# Tuning a nanobody against a Bacteroidota protein, side chain by side chain

The target is a Bacteroidota protein, or one domain of it, annotated as a nuclear pore complex subunit: MKPFESHEKEDSPFVIMDAENNNFMISGKSLPEDTFSFYGPILAWLKEYSANPNPKTEFNFKLIYFNTATSKSIVDILILLENIKKCGHDVIVKWHYPEDDEDIQDSGEEFANIIDIPFEQIPYEY

The starting binder is a 114-residue nanobody: QVQLVESGGGLVQAEGSLRLSCLVSGDVPYIFSLGWYRQAPGKQREFVARIYSKGTTKYADSVRGRFTISKDNSKKTLYLQMGSLQPEDTAVYYCRLKNFESYWGQGTQVTVSS

Folding the sequences together gives this model.
């Protein structure tokens, strides 16, 4: 399956989804002008991936901040990942947060409590 | 539209107990968490307690062991049972519903006399 990549911009995160190298990451700021146009292709890629996923998928979020519209897209991503797990493949989400950022940390806890997949909260130094 | 109405505040003596209620009305497709915050005069609003959609709870260190958050889904009501109250607990207490956005009540005054 061809990798998906989107370059980091001022208001858009870096995205890499590479099944062959088992590399899945969304990082940076997420304030896209049109959230549907930005996340729609990401969701479409993940939906195709979910038909033949890797035995184990490790999906990484490393966001420094994001808006409400992005939160809705994150939930859609998490639902797709939960469906992969329900079909018998291992899935883990790694939520990276700046160690002194309670808002990002709290968002990770909230997402972990609405989905039934393993969530790992990973602090990092800024 | 979501509306939050707090009740149960009042004046209570130190070491006393009080139970706050928050009635949630409206139609919200996702609830990430429900919580209580408080604000004393001249201070910033601070976190008190939170209950997540799966029932897990979190407490501020200052209230752990004295306060208990709970909910009754059939009554659409969030509760805060406050025990061993101290004058430092005097504040306006706010109910918060978090989904993709935050929704706040108007607050209820709690006053703890020495």
């Amino acid at each position: 399956m061809k990798p998906f990549e989107s370059h980091e911009k001022e208001d858009s995160p870096f995205v890499i989804m590479d099944a062959e190298n088992n590399n899945f990451m969304i990082s940076g700021k997420s304030l896209p002008e049109d959230t549907f146009s930005f996340y729609g292709p990401i969701l479409a890629w993940l939906k195709e991936y979910s038909a033949n996923p890797n035995p184990k998928t490790e999906f990484n979020f490393k966001l420094i901040y994001f808006n409400t519209a992005t939160s809705k897209s994150i939930v859609d991503i998490l639902i797709l990942l939960e469906n992969i797990k329900k079909c018998g493949h291992d899935v883990i989400v790694k939520w990276h947060y700046p160690e002194d950022d309670e808002d990002i940390q709290d968002s990770g806890e909230e997402f972990a409590n609405i989905i039934d997949i393993p969530f790992e909260q990973i602090p990092y130094e800024y | 539209q979501v509306q939050l109405v707090e009740s149960g505040g009042g004046l209570v003596q130190a070491e006393g107990s009080l139970r706050l209620s928050c009635l949630v009305s409206g139609d919200v497709p996702y609830i990430f968490s429900l919580g209580w915050y408080r604000q004393a005069p001249g201070k910033q609003r601070e976190f008190v307690a939170r209950i997540y959609s799966k029932g897990t709870t979190k407490y501020a260190d200052s209230v752990r062991g004295r306060f208990t958050i709970s909910k009754d889904n059939s009554k659409k009501t969030l509760y805060l049972q406050m025990g061993s109250l101290q004058p430092e607990d005097t504040a306006v207490y706010y109910c918060r519903l978090k989904n993709f956005e935050s929704y706040w009540g108007q607050g209820t005054q709690v006053t703890v006399s020495s």

The site is mostly helical. One stretch of the target presents Thr68, Ser71, Lys72 and Val75. Another carries the acidic Asp106, Glu109 and Glu110, followed by Asn113, Ile114 and, in a loop, Ile115. The nanobody meets the first stretch with CDR3 and the second with all three CDRs.

All structures and binding effects here are computed, not measured. Numbering is sequential along each chain, not an antibody scheme. Replacements are always in the binder, and each mutant is built on and compared with the baseline, the best design so far.

## Mutant 1

With p.Phe32Arg + p.Glu101Thr, predicted affinity decreases sharply. Phe32 in CDR1 rests against the target's Glu110 and Ile114, while Glu101 in CDR3 only grazes Thr68. The mutant has no reliable binding mode. Arginine might seem suited to a nearby glutamate, but it is probably a poor cover for isoleucine.

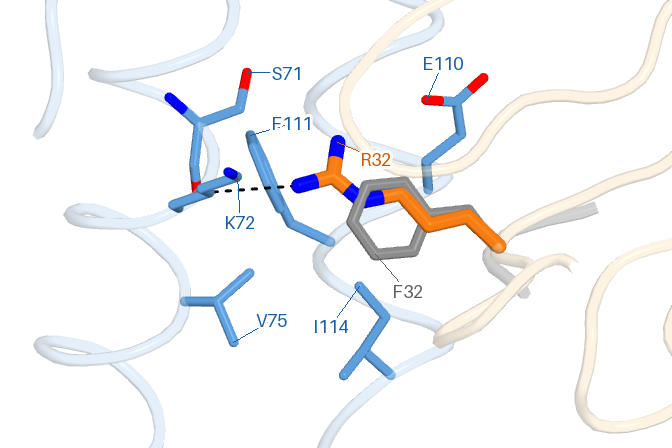
p.Phe32Arg near the target's Val75, Glu110 and Ile114, with the old side chain gray, the new one orange and target residues blue. In every panel, a dashed line is a polar contact in that particular model; the text counts only contacts that most of the models share.

## Mutant 2

The pair p.Ser33Ala + p.Thr56Ser is predicted to be helpful and becomes the baseline. Position 33 gives up a faint touch on the target's Glu110, and position 56 trades a hydrogen bond to Asn113 for light contact with Glu109 and Asn113. The binder's Tyr52 and Lys58 also lose their polar bonds to Glu109, and Phe100 stops leaning on Thr68. These losses do not explain the gain.

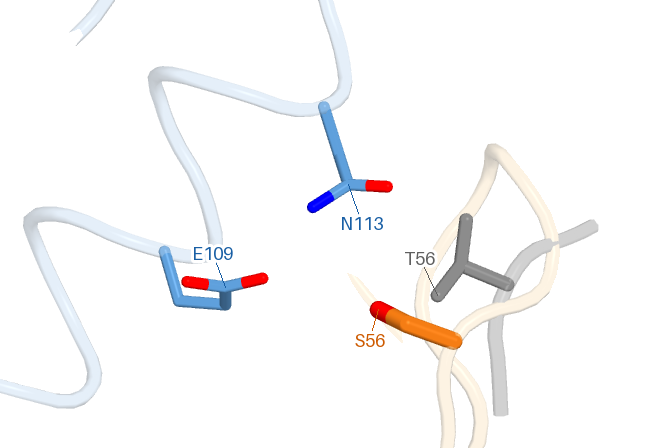
p.Thr56Ser beside the target's Glu109 and Asn113.

## Mutant 3

The modelled interface deteriorates badly with p.Lys54Tyr + p.Phe100Tyr, and the binder's placement becomes uncertain. In the baseline, Lys54 lies against the target's Asn113 and hydrogen-bonds to the backbone of Ala112 and Ile115, which a rigid ring may be unable to copy. Phe100 covers Ser71, Lys72 and Val75, where an added hydroxyl may not fit.

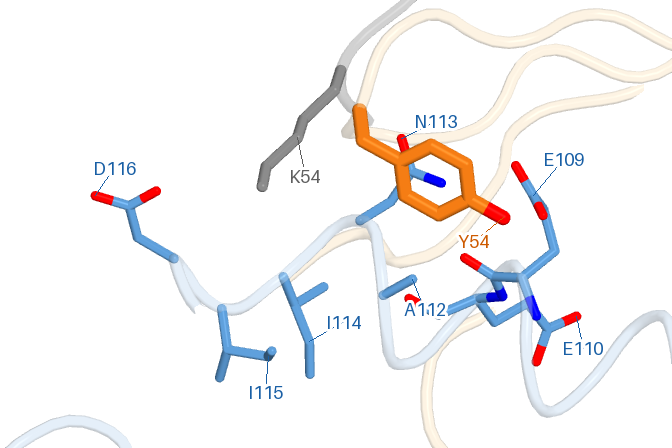
p.Lys54Tyr, overlaid on the earlier pose, near the target's Ala112, Asn113 and Ile115.

## Mutant 4

For p.Ser53Tyr + p.Phe100Thr, the predicted effect is strongly negative, with no dependable pose. Ser53 in CDR2 hydrogen-bonds to the backbone of the target's Asn113, close quarters for a tyrosine. Threonine at 100 probably covers much less of the Ser71, Lys72 and Val75 patch than the ring does.

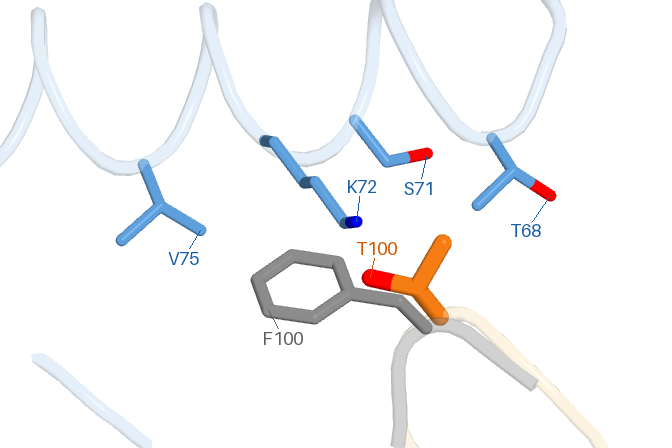
p.Phe100Thr, overlaid on the earlier pose, with the target's Thr68, Ser71, Lys72 and Val75.

## Mutant 5

Combining p.Tyr30Pro + p.Tyr52Phe makes the modelled interaction much weaker. Tyr30 touches the target's Val75, and Tyr52 lies across Glu109, Glu110 and Asn113; the mutant's contacts cannot be trusted. Proline removes a ring and constrains CDR1, while phenylalanine drops a hydroxyl in polar surroundings. Either could be responsible.

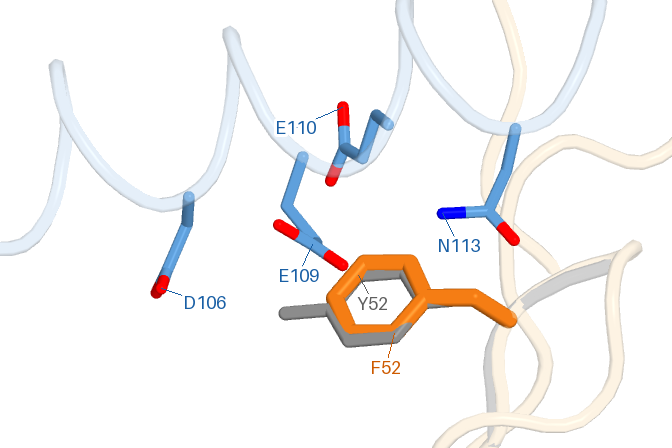
p.Tyr52Phe, overlaid on the earlier pose, among the target's Asp106, Glu109, Glu110 and Asn113.

## Mutant 6

Next, p.Phe32Arg + p.Ser56Thr is predicted to be very harmful, leaving no convincing complex. Threonine at 56, near the target's Glu109 and Asn113, was compatible with the starting pose. Suspicion therefore falls on exchanging the ring over Ile114 for a charge, as in mutant 1.

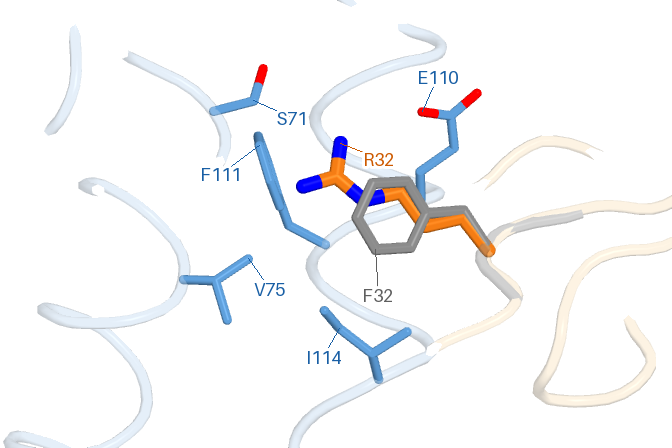
p.Phe32Arg, overlaid on the earlier pose, near the target's Val75, Glu110, Phe111 and Ile114.

## Mutant 7

Predicted affinity decreases steeply with p.Tyr52Arg + p.Ser53Gly, and the model finds no settled arrangement. Arginine complements the target's Glu109 and Glu110 in charge but lacks tyrosine's broad ring. Glycine removes the serine side chain beside Asn113 and may loosen CDR2.

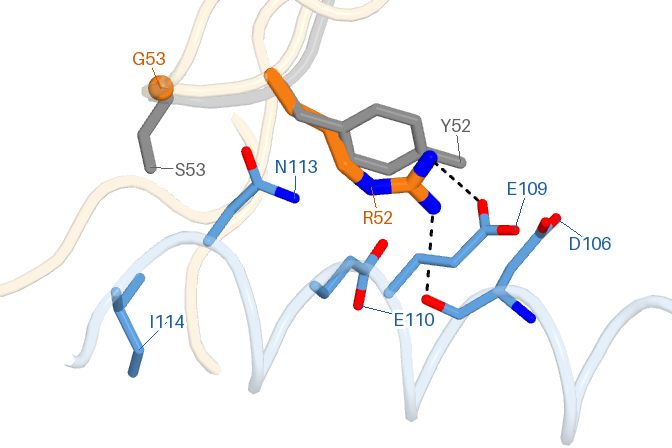
p.Tyr52Arg + p.Ser53Gly facing the target's Asp106, Glu109, Glu110 and Asn113.

## Mutant 8

With p.Phe32His + p.Glu101Asp, the modelled interface deteriorates severely and the pose is unreliable. Histidine keeps a ring at 32, but a smaller, more polar one that plausibly suits the target's Ile114 less well. Aspartate shortens a side chain that only brushes Thr68.

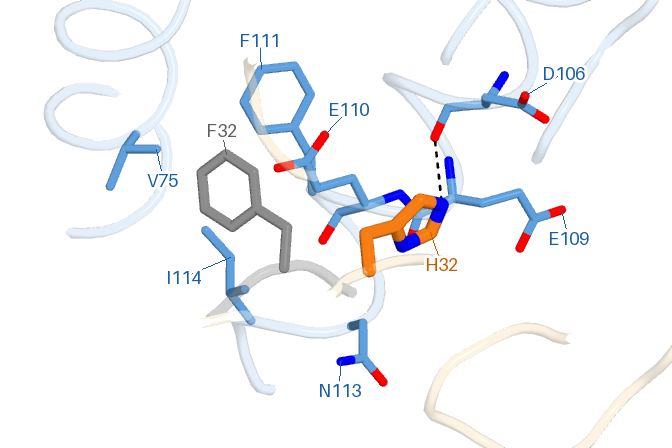
p.Phe32His near the target's Val75, Glu110, Phe111 and Ile114.

## Mutant 9

The predicted effect of p.Tyr52His + p.Lys58Arg is heavily negative, and no clear binding mode remains. Lys58 forms a salt bridge with the target's Asp106, and arginine keeps that charge in a different shape. Histidine offers Glu109, Glu110 and Asn113 less surface than Tyr52 does, so even similar side chains may not be interchangeable here.

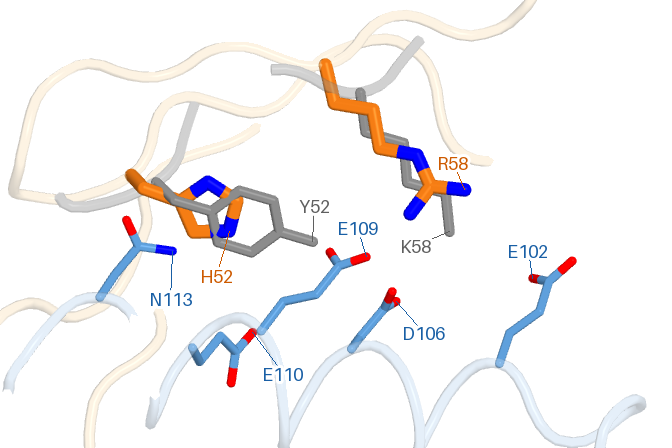
p.Tyr52His + p.Lys58Arg beside the target's Asp106, Glu109, Glu110 and Asn113.

## Mutant 10

The modelled interaction gets far weaker with p.Phe32Trp + p.Lys58Met. The binder has no trustworthy position. Tryptophan is aromatic but may be too large for the space by the target's Glu110 and Ile114, and neutral methionine cannot form a salt bridge with Asp106.

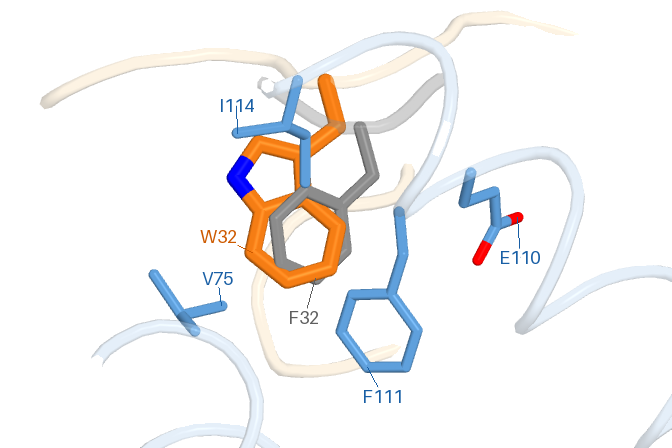
p.Phe32Trp with the target's Val75, Glu110, Phe111 and Ile114.

## Mutant 11

The combination p.Ser53Val + p.Phe100Gln is predicted to be highly harmful, with the docking left in doubt. Valine puts a branched group where serine bonds to the backbone of the target's Asn113. Glutamine brings a flexible polar chain to Val75 and its neighbors, probably a poor substitute for a hydrophobic ring.

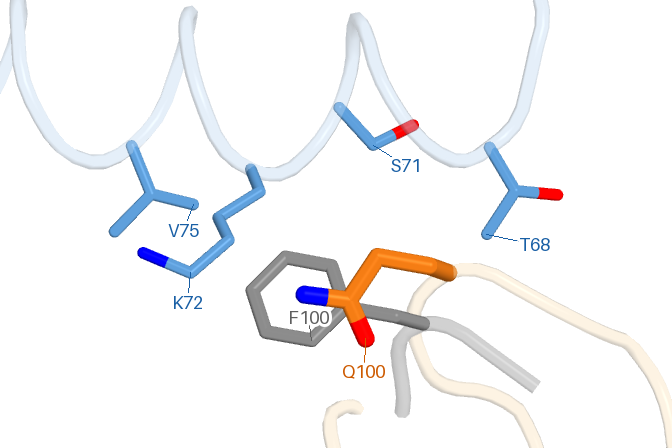
p.Phe100Gln opposite the target's Thr68, Ser71, Lys72 and Val75.

## Mutant 12

After p.Tyr30Glu + p.Gly55Phe, predicted affinity decreases greatly and no credible pose emerges. Glutamate puts a charge where Tyr30 meets the target's nonpolar Val75. Gly55 has no lasting target contact, but a bulky residue there could distort the CDR2 turn.

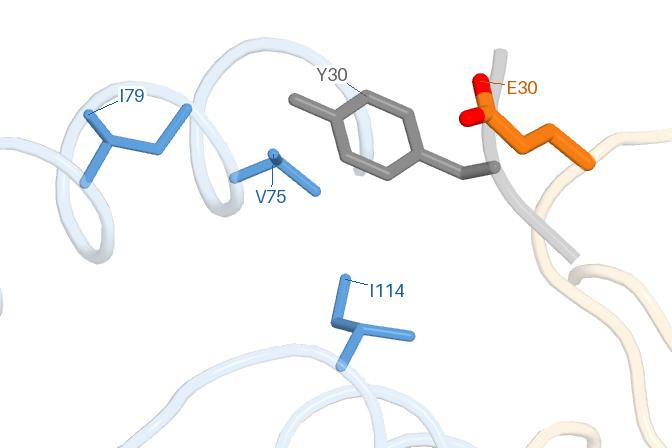
p.Tyr30Glu near the target's Val75, Ile79 and Ile114.

## Mutant 13

The CDR3 pair p.Phe100Met + p.Glu101His has a strongly negative predicted effect, and its contacts are unresolved. Phe100 bonds through its backbone to the target's Thr68 while covering Ser71, Lys72 and Val75. Methionine is also hydrophobic, so ring shape may matter, though the histidine introduced near Thr68 could contribute too.

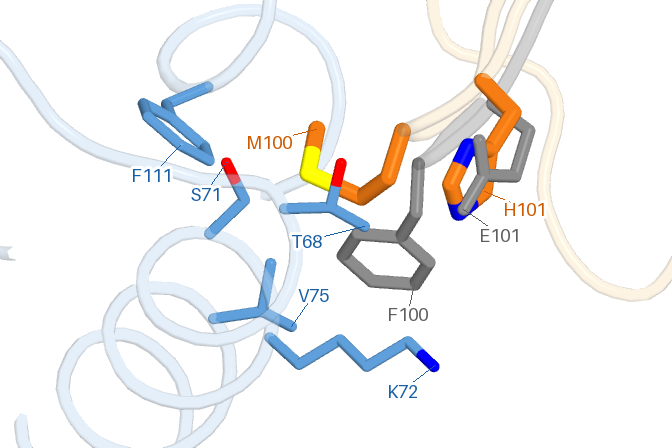
p.Phe100Met + p.Glu101His, overlaid on the earlier pose, near the target's Thr68, Ser71, Lys72 and Val75.

## Mutant 14

With p.Arg50Lys + p.Ser53Ala, the modelled interface improves, giving a new baseline. Lys50 keeps arginine's salt bridge to the target's Asp106, and Ala53 nestles against Asn113 in place of serine's hydrogen bond. The binder's Tyr30 now reaches Ile114, and Tyr52 hydrogen-bonds to Asp106, while Lys58 loses its bridge to that aspartate. The two smaller side chains may let the loops settle more closely, but their contributions cannot be separated.

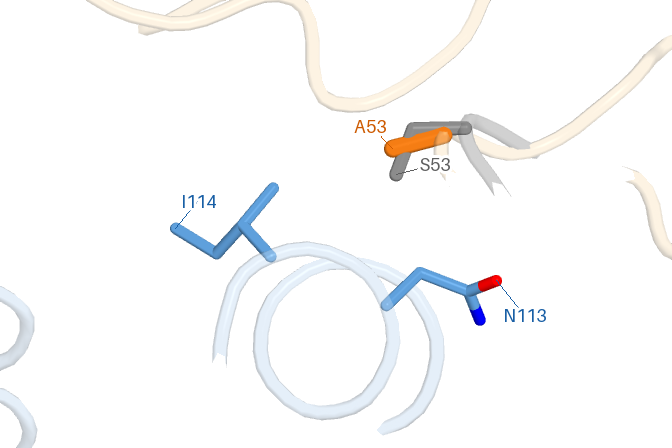
p.Ser53Ala beside the target's Asn113 and Ile114.

## Mutant 15

Introducing p.Gly55Ser + p.Lys98Asn makes the modelled interaction considerably weaker, with no well-defined complex. Lys98 in CDR3 forms a salt bridge with the target's Glu110, which short, neutral asparagine cannot replace. Gly55 now skims Asn113, and even serine might strain that turn.

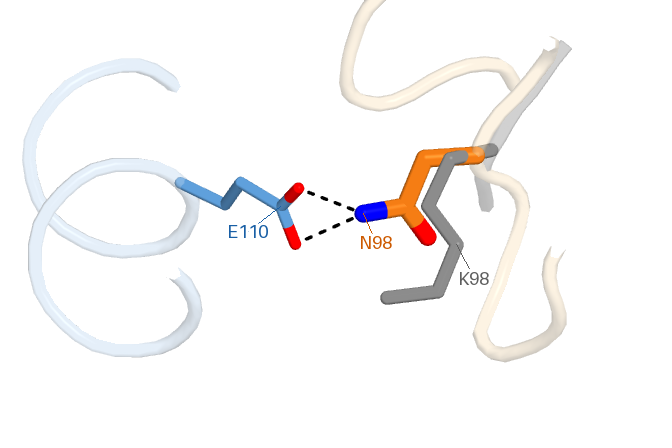
p.Lys98Asn opposite the target's Glu110.

## Mutant 16

For p.Tyr30Trp + p.Tyr52Gln, predicted affinity decreases markedly. Trp30 keeps tyrosine's contacts with the target's Val75 and Ile114. Gln52 touches and hydrogen-bonds to Asn113, but loses the bond to Asp106 and the packing against Glu109 and Glu110. New contacts from the binder's Lys50 and Lys98 to Glu110, and from Ser56 to Asn113, do not compensate. Losing the ring at 52 is the likelier cause.

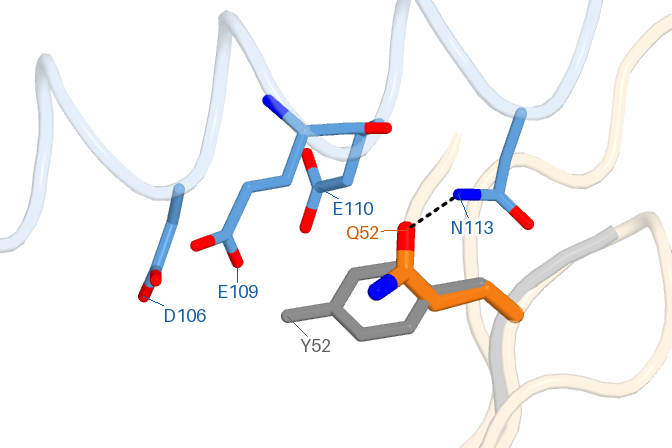
p.Tyr52Gln among the target's Asp106, Glu109, Glu110 and Asn113.

## Mutant 17

The predicted effect of p.Pro29Glu + p.Asn99Ser is positive, and both replacements are kept. Neither position holds a steady target contact before or after, so contacts offer no explanation. They sit next to the binder's Tyr30 and Phe100 and may influence how those rings are presented.

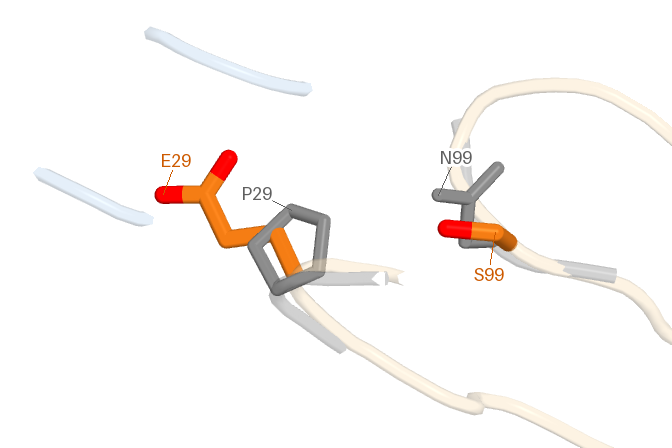
p.Pro29Glu + p.Asn99Ser, with no target residue close enough to draw.

## What this target wants

The best design is mutant 17, which also carries the replacements from mutants 2 and 14: QVQLVESGGGLVQAEGSLRLSCLVSGDVEYIFALGWYRQAPGKQREFVAKIYAKGSTKYADSVRGRFTISKDNSKKTLYLQMGSLQPEDTAVYYCRLKSFESYWGQGTQVTVSS

Its predicted binding is far better than the starting nanobody's, and its interface is modelled with confidence.

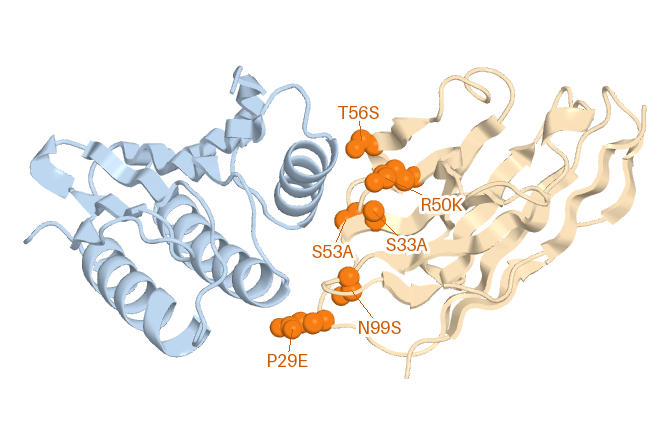
The final complex, with the target pale blue, the binder pale orange and side chains that differ from the start as orange spheres.

The predictions favor aromatic cover for the target's nonpolar surface. The binder's Tyr30 sits on Val75 and Ile114, Phe32 on Val75, Glu110, Phe111 and Ile114, and Phe100 on Ser71, Lys72 and Val75.

For the acidic helix, they favor the binder's Lys50 opposite Asp106 and Lys98 opposite Glu110. Tyr52 supplies both a ring across Glu109, Glu110 and Asn113 and a hydrogen bond to Asp106. Around the target's Asn113, the favored CDR2 has a small Ala53, Gly55, Ser56 and a Lys54 that reaches the backbone of Ile115.

The models argue against replacing the four rings, even with other aromatics, against bulk at 53 to 55, and against neutralizing Lys98. Every replacement was tested in a pair, so these preferences are inferences. The predicted gains come from modest changes around the aromatic residues, which themselves stay untouched.